# Reshaping a minibinder's interface with a blue copper domain

The target was the blue (type 1) copper domain-containing protein from Egicoccus halophilus.

Target sequence: MLVVLGILAAGTAGCSGTGATDAHVMMSGELRFEPTTMEIPAGGTVTWRNDGQRPHTVTAIDRERDATGAFDSGEIIGTGTFSHTFDTPGTYVYHCEFHGRSEMVGIIEVTP

Starting minibinder sequence: MFNLEKFMKSKKFKKKLKRMEENPDDAFEVFLELYDEMKAQGASREDQQRFNDEFYKHYKKVKEKQ

In silico complex, binder last:
Amino acid sequence: MLVVLGILAAGTAGCSGTGATDAHVMMSGELRFEPTTMEIPAGGTVTWRNDGQRPHTVTAIDRERDATGAFDSGEIIGTGTFSHTFDTPGTYVYHCEFHGRSEMVGIIEVTP
Amino acid sequence: MFNLEKFMKSKKFKKKLKRMEENPDDAFEVFLELYDEMKAQGASREDQQRFNDEFYKHYKKVKEKQ
């Protein structure tokens, strides 16, 4: 009569941490994305975390510094985070809209 | 095989770095140009990370000279 729980160990196992790539970027008080560049496979997720010292954004841009719309966190304050999953291979340049002039830029390389 | 030390001693690298030293507002463009060249030459992720750190340290020194 245990069939009522046909879901006992049945594949509802949660996250074992072996799923898709889950990479992390710190936004520091030095006005830098750390690491500044990284490479992930297509389908990977990047999580940006603010260290709480200054507001930041994670804003996709082209090589002329114009926003592309590929991703944009909006304002991240305190110890807030932003995550984006990259499905399409390519080079994604981004910056902080507040500090991006020449200081706070990053690159995500997404491999096929 | 890409060699970071040789790349950073090249005439092209030194010219681009000098451009950023003389005009720090060009750092974004200089970084991207050097990044693209390193990638085209097959730089490893480790070489890229070392370059990123060295470029940032140099940029900070240039800005402090300000």
């Amino acid at each position: 009569m245990l069939v009522v729980l046909g879901i006992l160990a049945a594949g509802t196992a949660g996250c074992s941490g072996t799923g898709a790539t889950d990479a992390h970027v710190m936004m520091s008080g030095e006005l830098r994305f750390e690491p500044t560049t990284m490479e992930i496979p297509a389908g990977g997720t990047v999580t940006w975390r603010n260290d709480g010292q200054r507001p930041h954004t994670v804003t996709a841009i082209d090589r002329e510094r114009d926003a592309t719309g590929a991703f944009d966190s909006g304002e991240i304050i305190g110890t807030g985070t932003f995550s984006h999953t990259f499905d399409t291979p390519g080079t994604y340049v981004y910056h902080c809209e507040f500090h991006g002039r020449s200081e706070m830029v990053g690159i995500i390389e997404v491999t096929p | 095989m890409f060699n970071l030390e040789k790349f950073m001693k090249s005439k092209k690298f030194k010219k681009k770095l000098k451009r950023m030293e003389e005009n720090p507002d060009d750092a974004f463009e200089v970084f991207l140009e050097l990044y693209d060249e390193m990638k085209a030459q097959g730089a490893s992720r480790e070489d890229q990370q070392r370059f990123n750190d060295e470029f940032y340290k140099h940029y900070k020194k240039v800005k402090e000279k300000q």

All structures and binding effects described here were computed, and none was measured.

## Binder helices 3 and 4 against the target

The first variant carried the replacement D25N, in binder helix 3. Its predicted interface was about equal to that of the baseline, meaning the best design so far, here the starting one. Binder D25 had made backbone hydrogen bonds with target R65 and S102, whereas asparagine only grazed target R101. New contacts from binder A27 and F28 to target E103 may have offset the loss. The replacement was not kept.

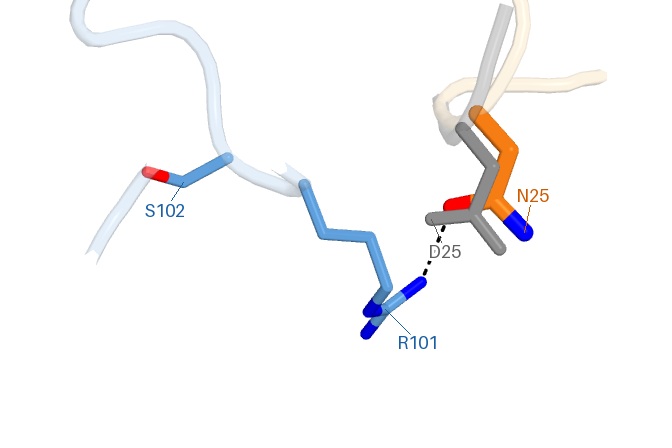
D25N near target R101 and S102, with the old side chain in gray, the new one in orange and target residues in blue. Throughout, dashed lines are the polar contacts of just the one model drawn; the text goes by what most predictions agree on, which may be fewer bonds.

Q49N shortened an amide side chain in binder helix 4. This form was predicted to grip the target more tightly, and it became the baseline. Glutamine had made no lasting contact, and asparagine only brushed target T37. Elsewhere, binder A27 and F28 engaged target E103 and binder Y59 bonded to the backbone of target R101, while binder F31 and L32 lost some packing. The contacts at position 49 itself did not explain the gain.

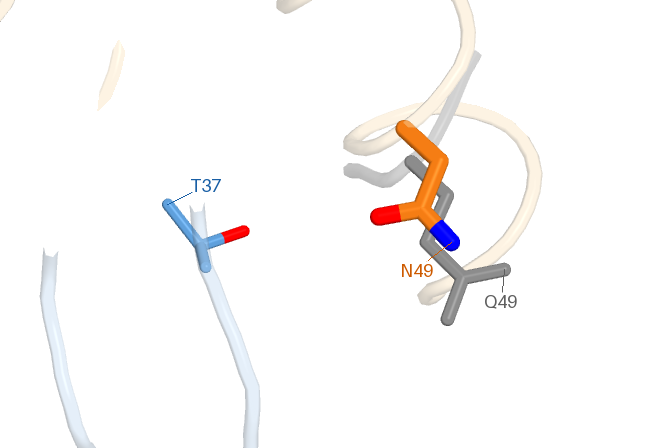
Q49N beside target T37.

With R45E, a charge reversal in the same helix, binding was expected to strengthen, and the replacement was carried forward. Arginine had bonded to the backbone of target T37 and rested on target M38. Glutamate instead lay against target E39, a pairing of like charges that would normally be unfavorable. The benefit may have arisen one helical turn away, where binder N49 now formed hydrogen bonds with the backbone of target T36 and T37.

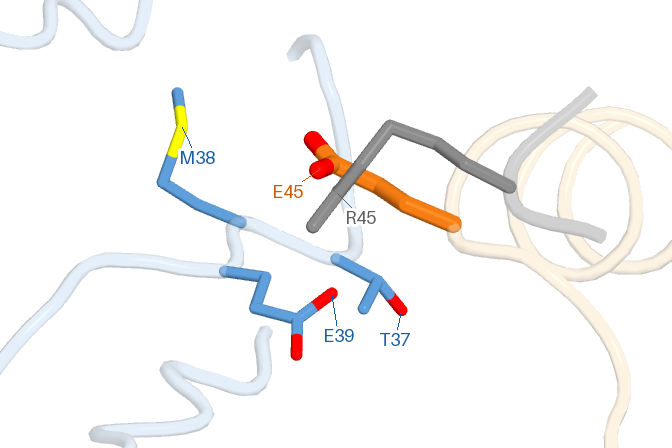
R45E with target T37, M38 and E39.

The next variant combined F31W in helix 3 with Y56F in helix 4. Its modelled interface was better than the baseline's, and both replacements were kept. Binder F31 had touched only target I107, but the larger tryptophan spread across target T36, V105, G106 and I107. Removing the hydroxyl at binder position 56 cost a hydrogen bond to the backbone of target E30, yet the ring stayed on target R32 and added target E103 and V105. Fuller coverage of this largely nonpolar patch plausibly helped, though neither replacement could be credited alone.

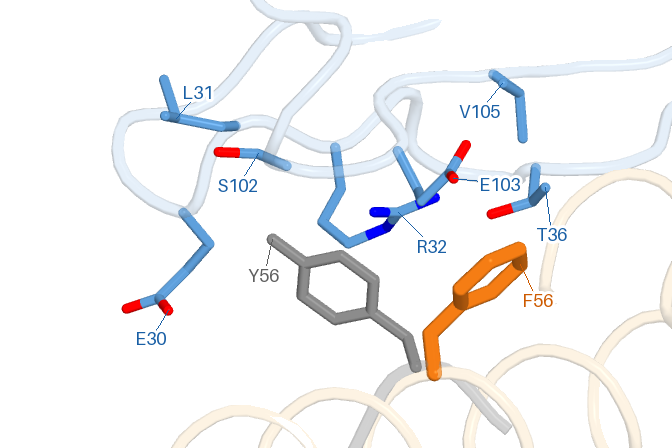
Y56F among target residues including E30, R32, E103 and V105.

The Q48I form of the binder, altered in helix 4, was predicted to hold the target about as tightly as the baseline and was set aside. Glutamine had rested against target T37, which the branched isoleucine scarcely reached. Binder W31 and Y35 picked up contact with that threonine, and binder K39 traded its salt bridge with target E109 for one with target E39. The contacts seemed to have been redistributed without net benefit.

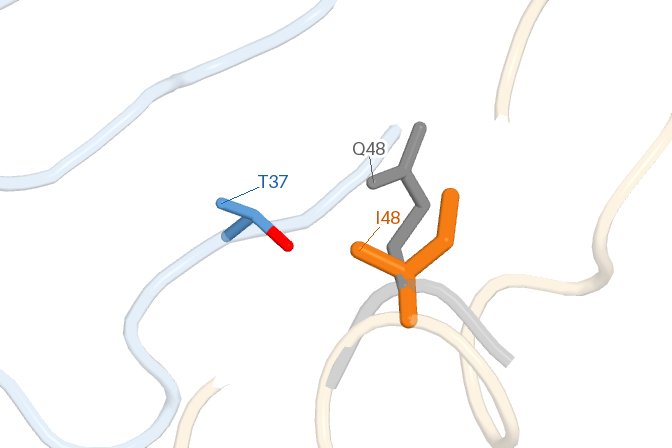
Q48I beside target T37.

## The helix 3 face near target R63, V93 and I107

When F28D and W31F were applied together, predicted binding weakened sharply, and the baseline stood. Binder F28 had nestled among target I61, R63, R65, V93 and V105, with binder W31 covering the adjoining patch. The variant could not be placed reliably on the target, so its contacts were unknown. Burying a carboxylate among nonpolar groups is generally costly, and the smaller ring at position 31 may have added to the damage.

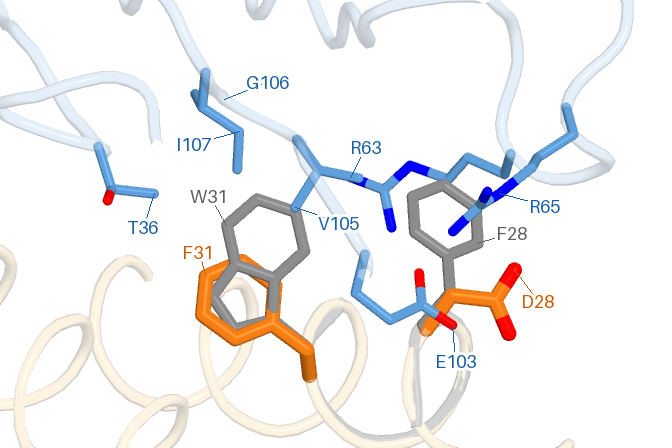
F28D and W31F laid onto the earlier design's pose, with target residues including R63, R65, V105 and I107.

W31Y and L32W changed neighboring residues of helix 3. The computed interface was far worse than the baseline's, and neither was retained. Binder W31 had covered target T36 and V105 through I107, while binder L32 had lain against target R63 and V93. No trustworthy bound arrangement emerged for comparison. Moving the bulky indole one position along may have both uncovered one patch and crowded the next.

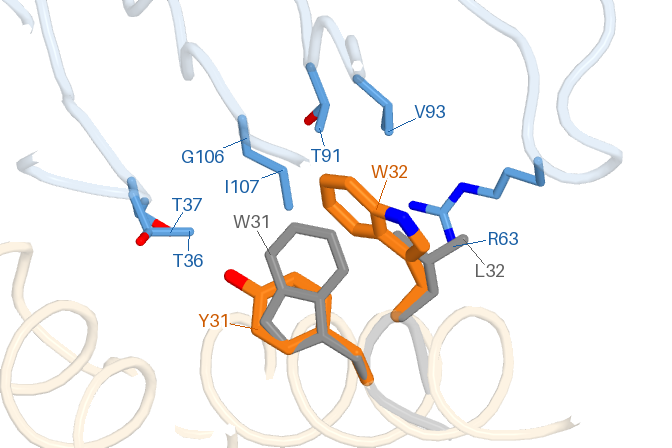
W31Y and L32W laid onto the earlier design's pose, with target residues including T36, R63, V93 and I107.

## Along target P35 to E39 and the flanking arginines

A binder bearing D36L in helix 3 and N49D in helix 4 was predicted to grip far less tightly, and it was dropped. Binder D36 had formed a salt bridge with target R63, which leucine cannot do. Binder N49 had bonded to the backbone of target T36 and T37, and aspartate lacks the amide's hydrogen bond donor. Either loss could have mattered, but the modelled complex was too uncertain to show new contacts.

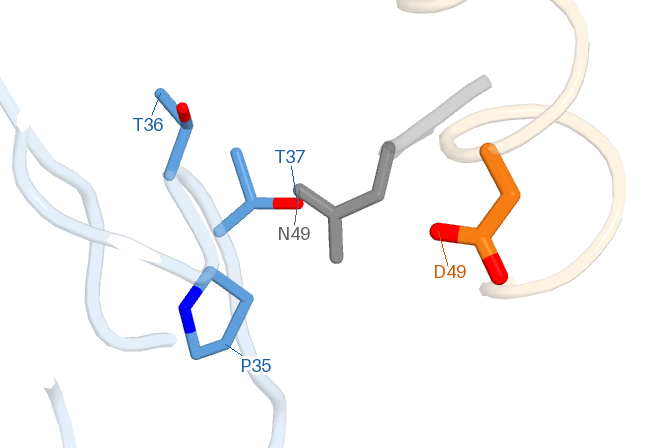
N49D with target P35, T36 and T37.

With E45I, F51V and K60D, all in helix 4, binding was expected to strengthen, and all three entered the baseline. Isoleucine lay against target T37 and E39, removing the like-charge pairing with the latter. Binder K60 had only skimmed target E30, whereas aspartate formed a salt bridge with target R32. Binder position 51 had no persistent target contact before or after. Better charge matching at both sites was a reasonable explanation, although the individual contributions were not separated.

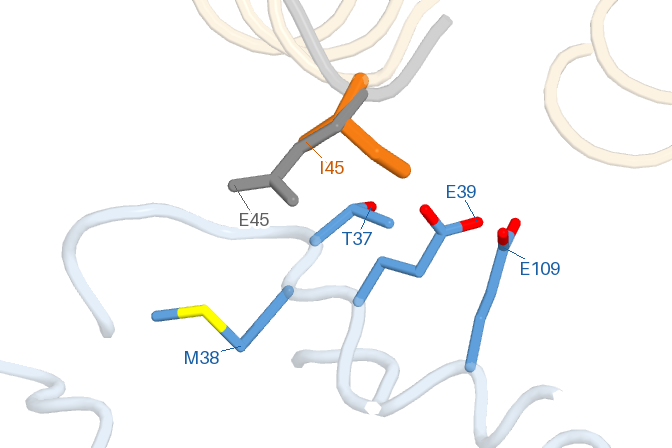
E45I with target T37, M38, E39 and E109.

For I45M, the predicted interface was on a par with the baseline's, so isoleucine stayed. The longer, more flexible methionine preserved contact with target T37 and E39 and also reached target M38. Meanwhile, binder Y35 gained packing against target T37 but lost its hydrogen bond to target T91. Touching more of the target did not in itself bring an advantage.

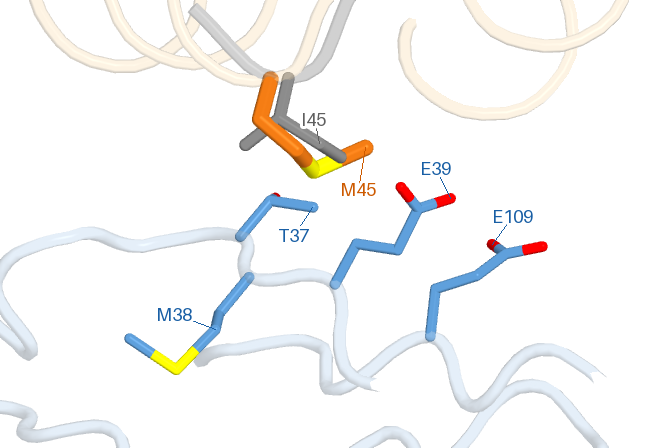
I45M with target T37, M38, E39 and E109.

The variant pairing N49Y with D60A was predicted to hold the target much less tightly and was discarded. Tyrosine leaned on target P35 and gave up asparagine's bonds to the backbone of target T36 and T37. Alanine could not maintain the salt bridge with target R32. Helix 4 thus lost polar attachments at separate sites, and the new ring contact apparently could not make up for them.

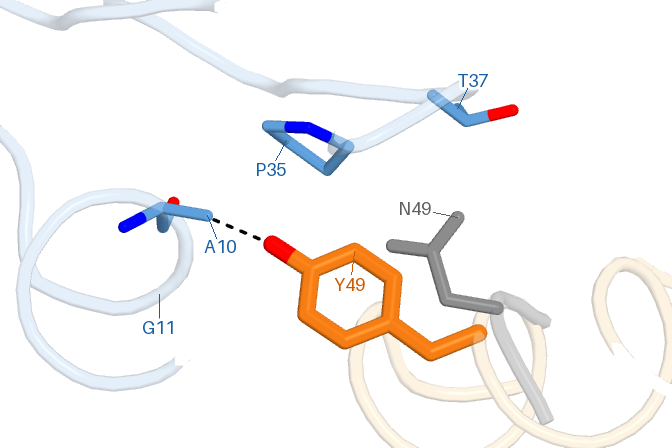
N49Y with target A10, G11, P35 and T37, with the old binder laid onto the new pose.

When N49P was applied alone, modelled binding weakened, and the baseline was unchanged. The bonds to the backbone of target T36 and T37 disappeared, proline found no stable partner, and binder Y35 lost its hold on target T91. This supported a role for the asparagine, with one caution: proline lacks a backbone amide hydrogen and tends to distort helices, which may also have contributed.

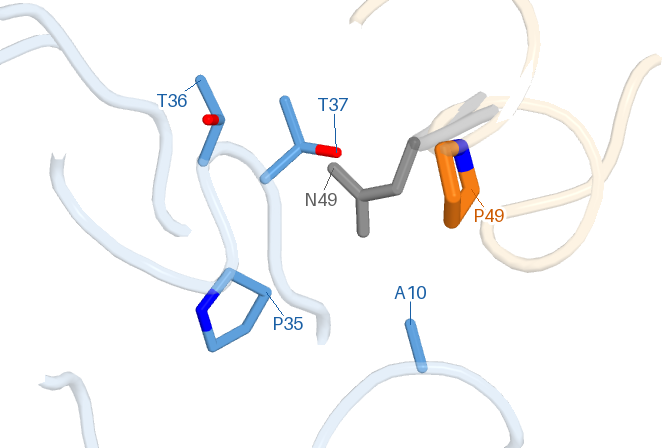
N49P with target A10, P35, T36 and T37.

I45Q gave a computed interface roughly equal to the baseline's and was not adopted. In place of isoleucine's packing against target T37 and E39, glutamine touched target M38 and bonded to the backbone of target E39. Since isoleucine, methionine and glutamine fared alike, binder position 45 appeared to accept uncharged side chains of quite different shape and polarity.

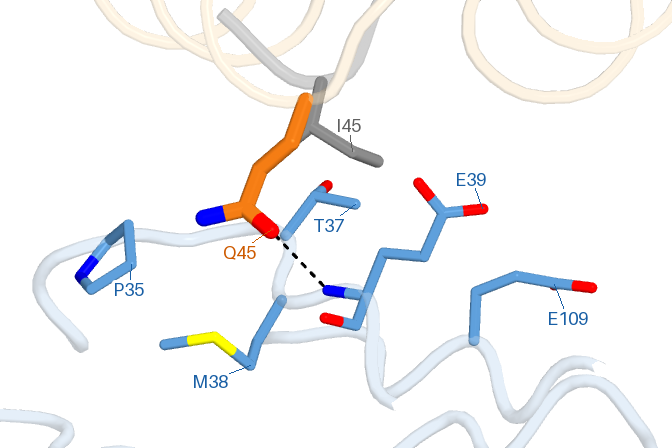
I45Q with target P35, T37, M38, E39 and E109.

The form carrying N49R and D60E was expected to grip far more loosely, and neither replacement was kept. Glutamate preserved the salt bridge from binder position 60 to target R32. Arginine still bonded to the backbone of target T37, but lost the bond to target T36 and lay against target P35. A long, charged residue in a site suited to a short amide was the likelier problem, though a cost from D60E could not be excluded.

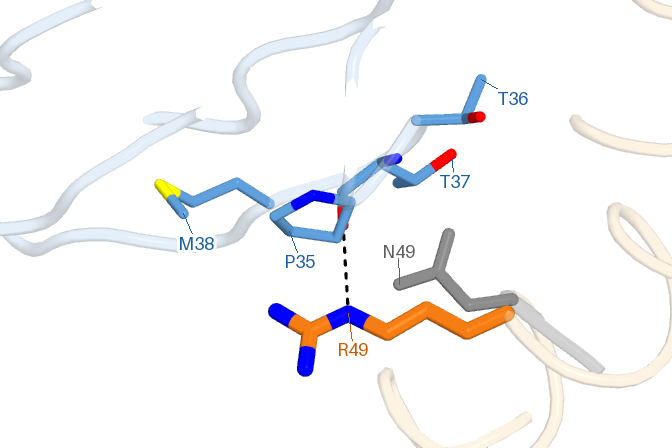
N49R with target P35, T36, T37 and M38.

## Nonpolar packing and its polar borders

With F28W in helix 3 and K63E in helix 4, binding was predicted to weaken, so the baseline remained. Tryptophan met target I61, R63, R65, V93 and V105 just as phenylalanine had, and added a hydrogen bond to the backbone of target R63. Binder position 63 lost a glancing contact with target R101, and binder Y35 lost its bond to target T91. That bond had also vanished with I45M at no evident cost, so the contacts offered no clear explanation.

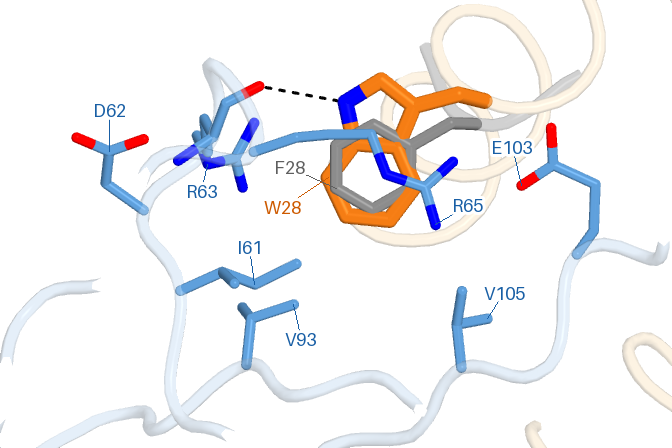
F28W among target residues including I61, R63, R65, V93 and V105.

L32W in helix 3 was then paired with Q48Y in helix 4. The predicted interface fell far below the baseline's, and the pair was rejected. Tryptophan kept leucine's contacts with target R63 and V93 and added target I107, while tyrosine settled on target T37, which glutamine had only brushed in this baseline. However, binder F28 lost target V93 and binder W31 lost target T36, suggesting that the added bulk displaced its neighbors. Both variants containing L32W fared very poorly, but neither isolated it.

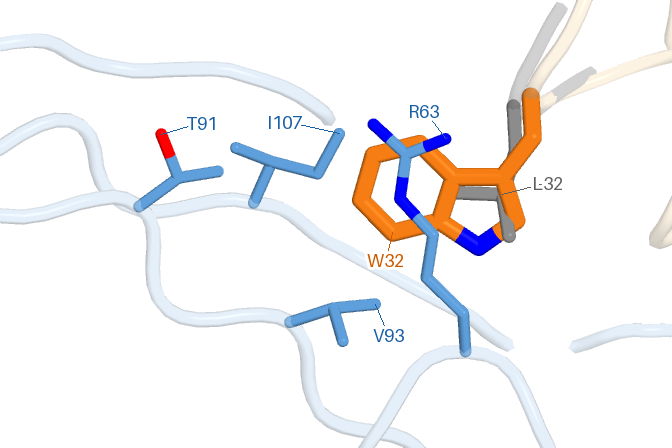
L32W with target R63, T91, V93 and I107.

The binder combining N49D, F56I and D60N in helix 4 was predicted to hold the target far less tightly and was not carried forward. Aspartate touched target P35 and kept a bond to the backbone of target T36, but not to target T37. Isoleucine stayed on target R32 without reaching target V105 as the ring had, and the neutral asparagine lost the salt bridge with target R32. Each replacement removed an interaction, so the decline may have been cumulative.

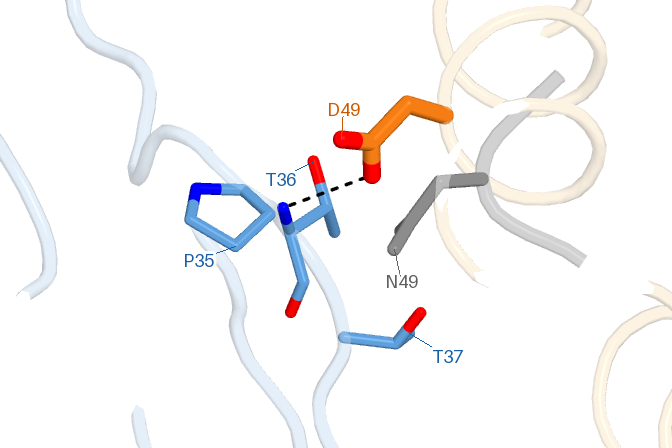
N49D with target P35, T36 and T37.

## The whole interface

The best design overall was the baseline established by E45I, F51V and K60D. Relative to the start, it carried F31W, R45I, Q49N, F51V, Y56F and K60D. Its predicted binding was far better than the starting design's, and its interface was modelled with confidence.

Final minibinder sequence: MFNLEKFMKSKKFKKKLKRMEENPDDAFEVWLELYDEMKAQGASIEDQNRVNDEFFKHYDKVKEKQ

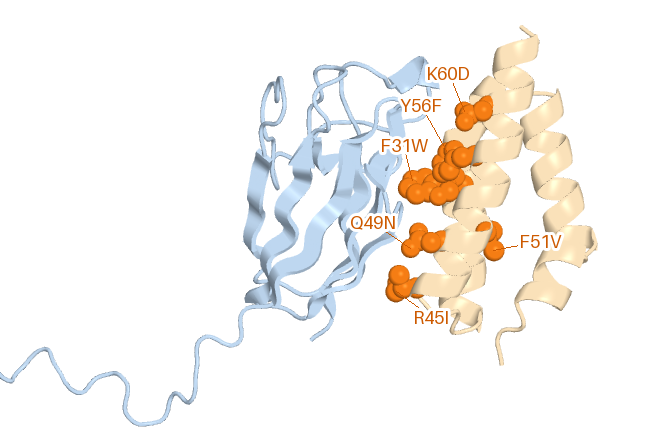
The whole final complex, with the target in pale blue, the binder in pale orange and side chains that differ from the start as orange spheres.

On binder helix 3, the predictions favored a closely fitted nonpolar face: phenylalanine at 28 against target I61, V93 and V105, tryptophan at 31 across target V105 through I107, and leucine at 32 beside target V93. Binder Y35 bordered this face with hydrogen bonds to target T91 and E109, and binder D36 paired with target R63.

On binder helix 4, they favored a short amide at 49 for the backbone of target T36 and T37, phenylalanine at 56 between target R32 and V105, and aspartate at 60 opposite target R32. Isoleucine, methionine or glutamine served at 45, beside target E39. Binder N52 and Y59 added contacts with target T36 and T37 and with target R101 through E103, respectively, but were never varied.

The predictions argued against proline at binder position 49 and arginine at 45. Less certainly, because these replacements came in combinations, they also disfavored charge or extra bulk at 28 and 49, smaller side chains at 31 and 56, tryptophan at 32, and removal of the carboxylates facing target R32 and R63.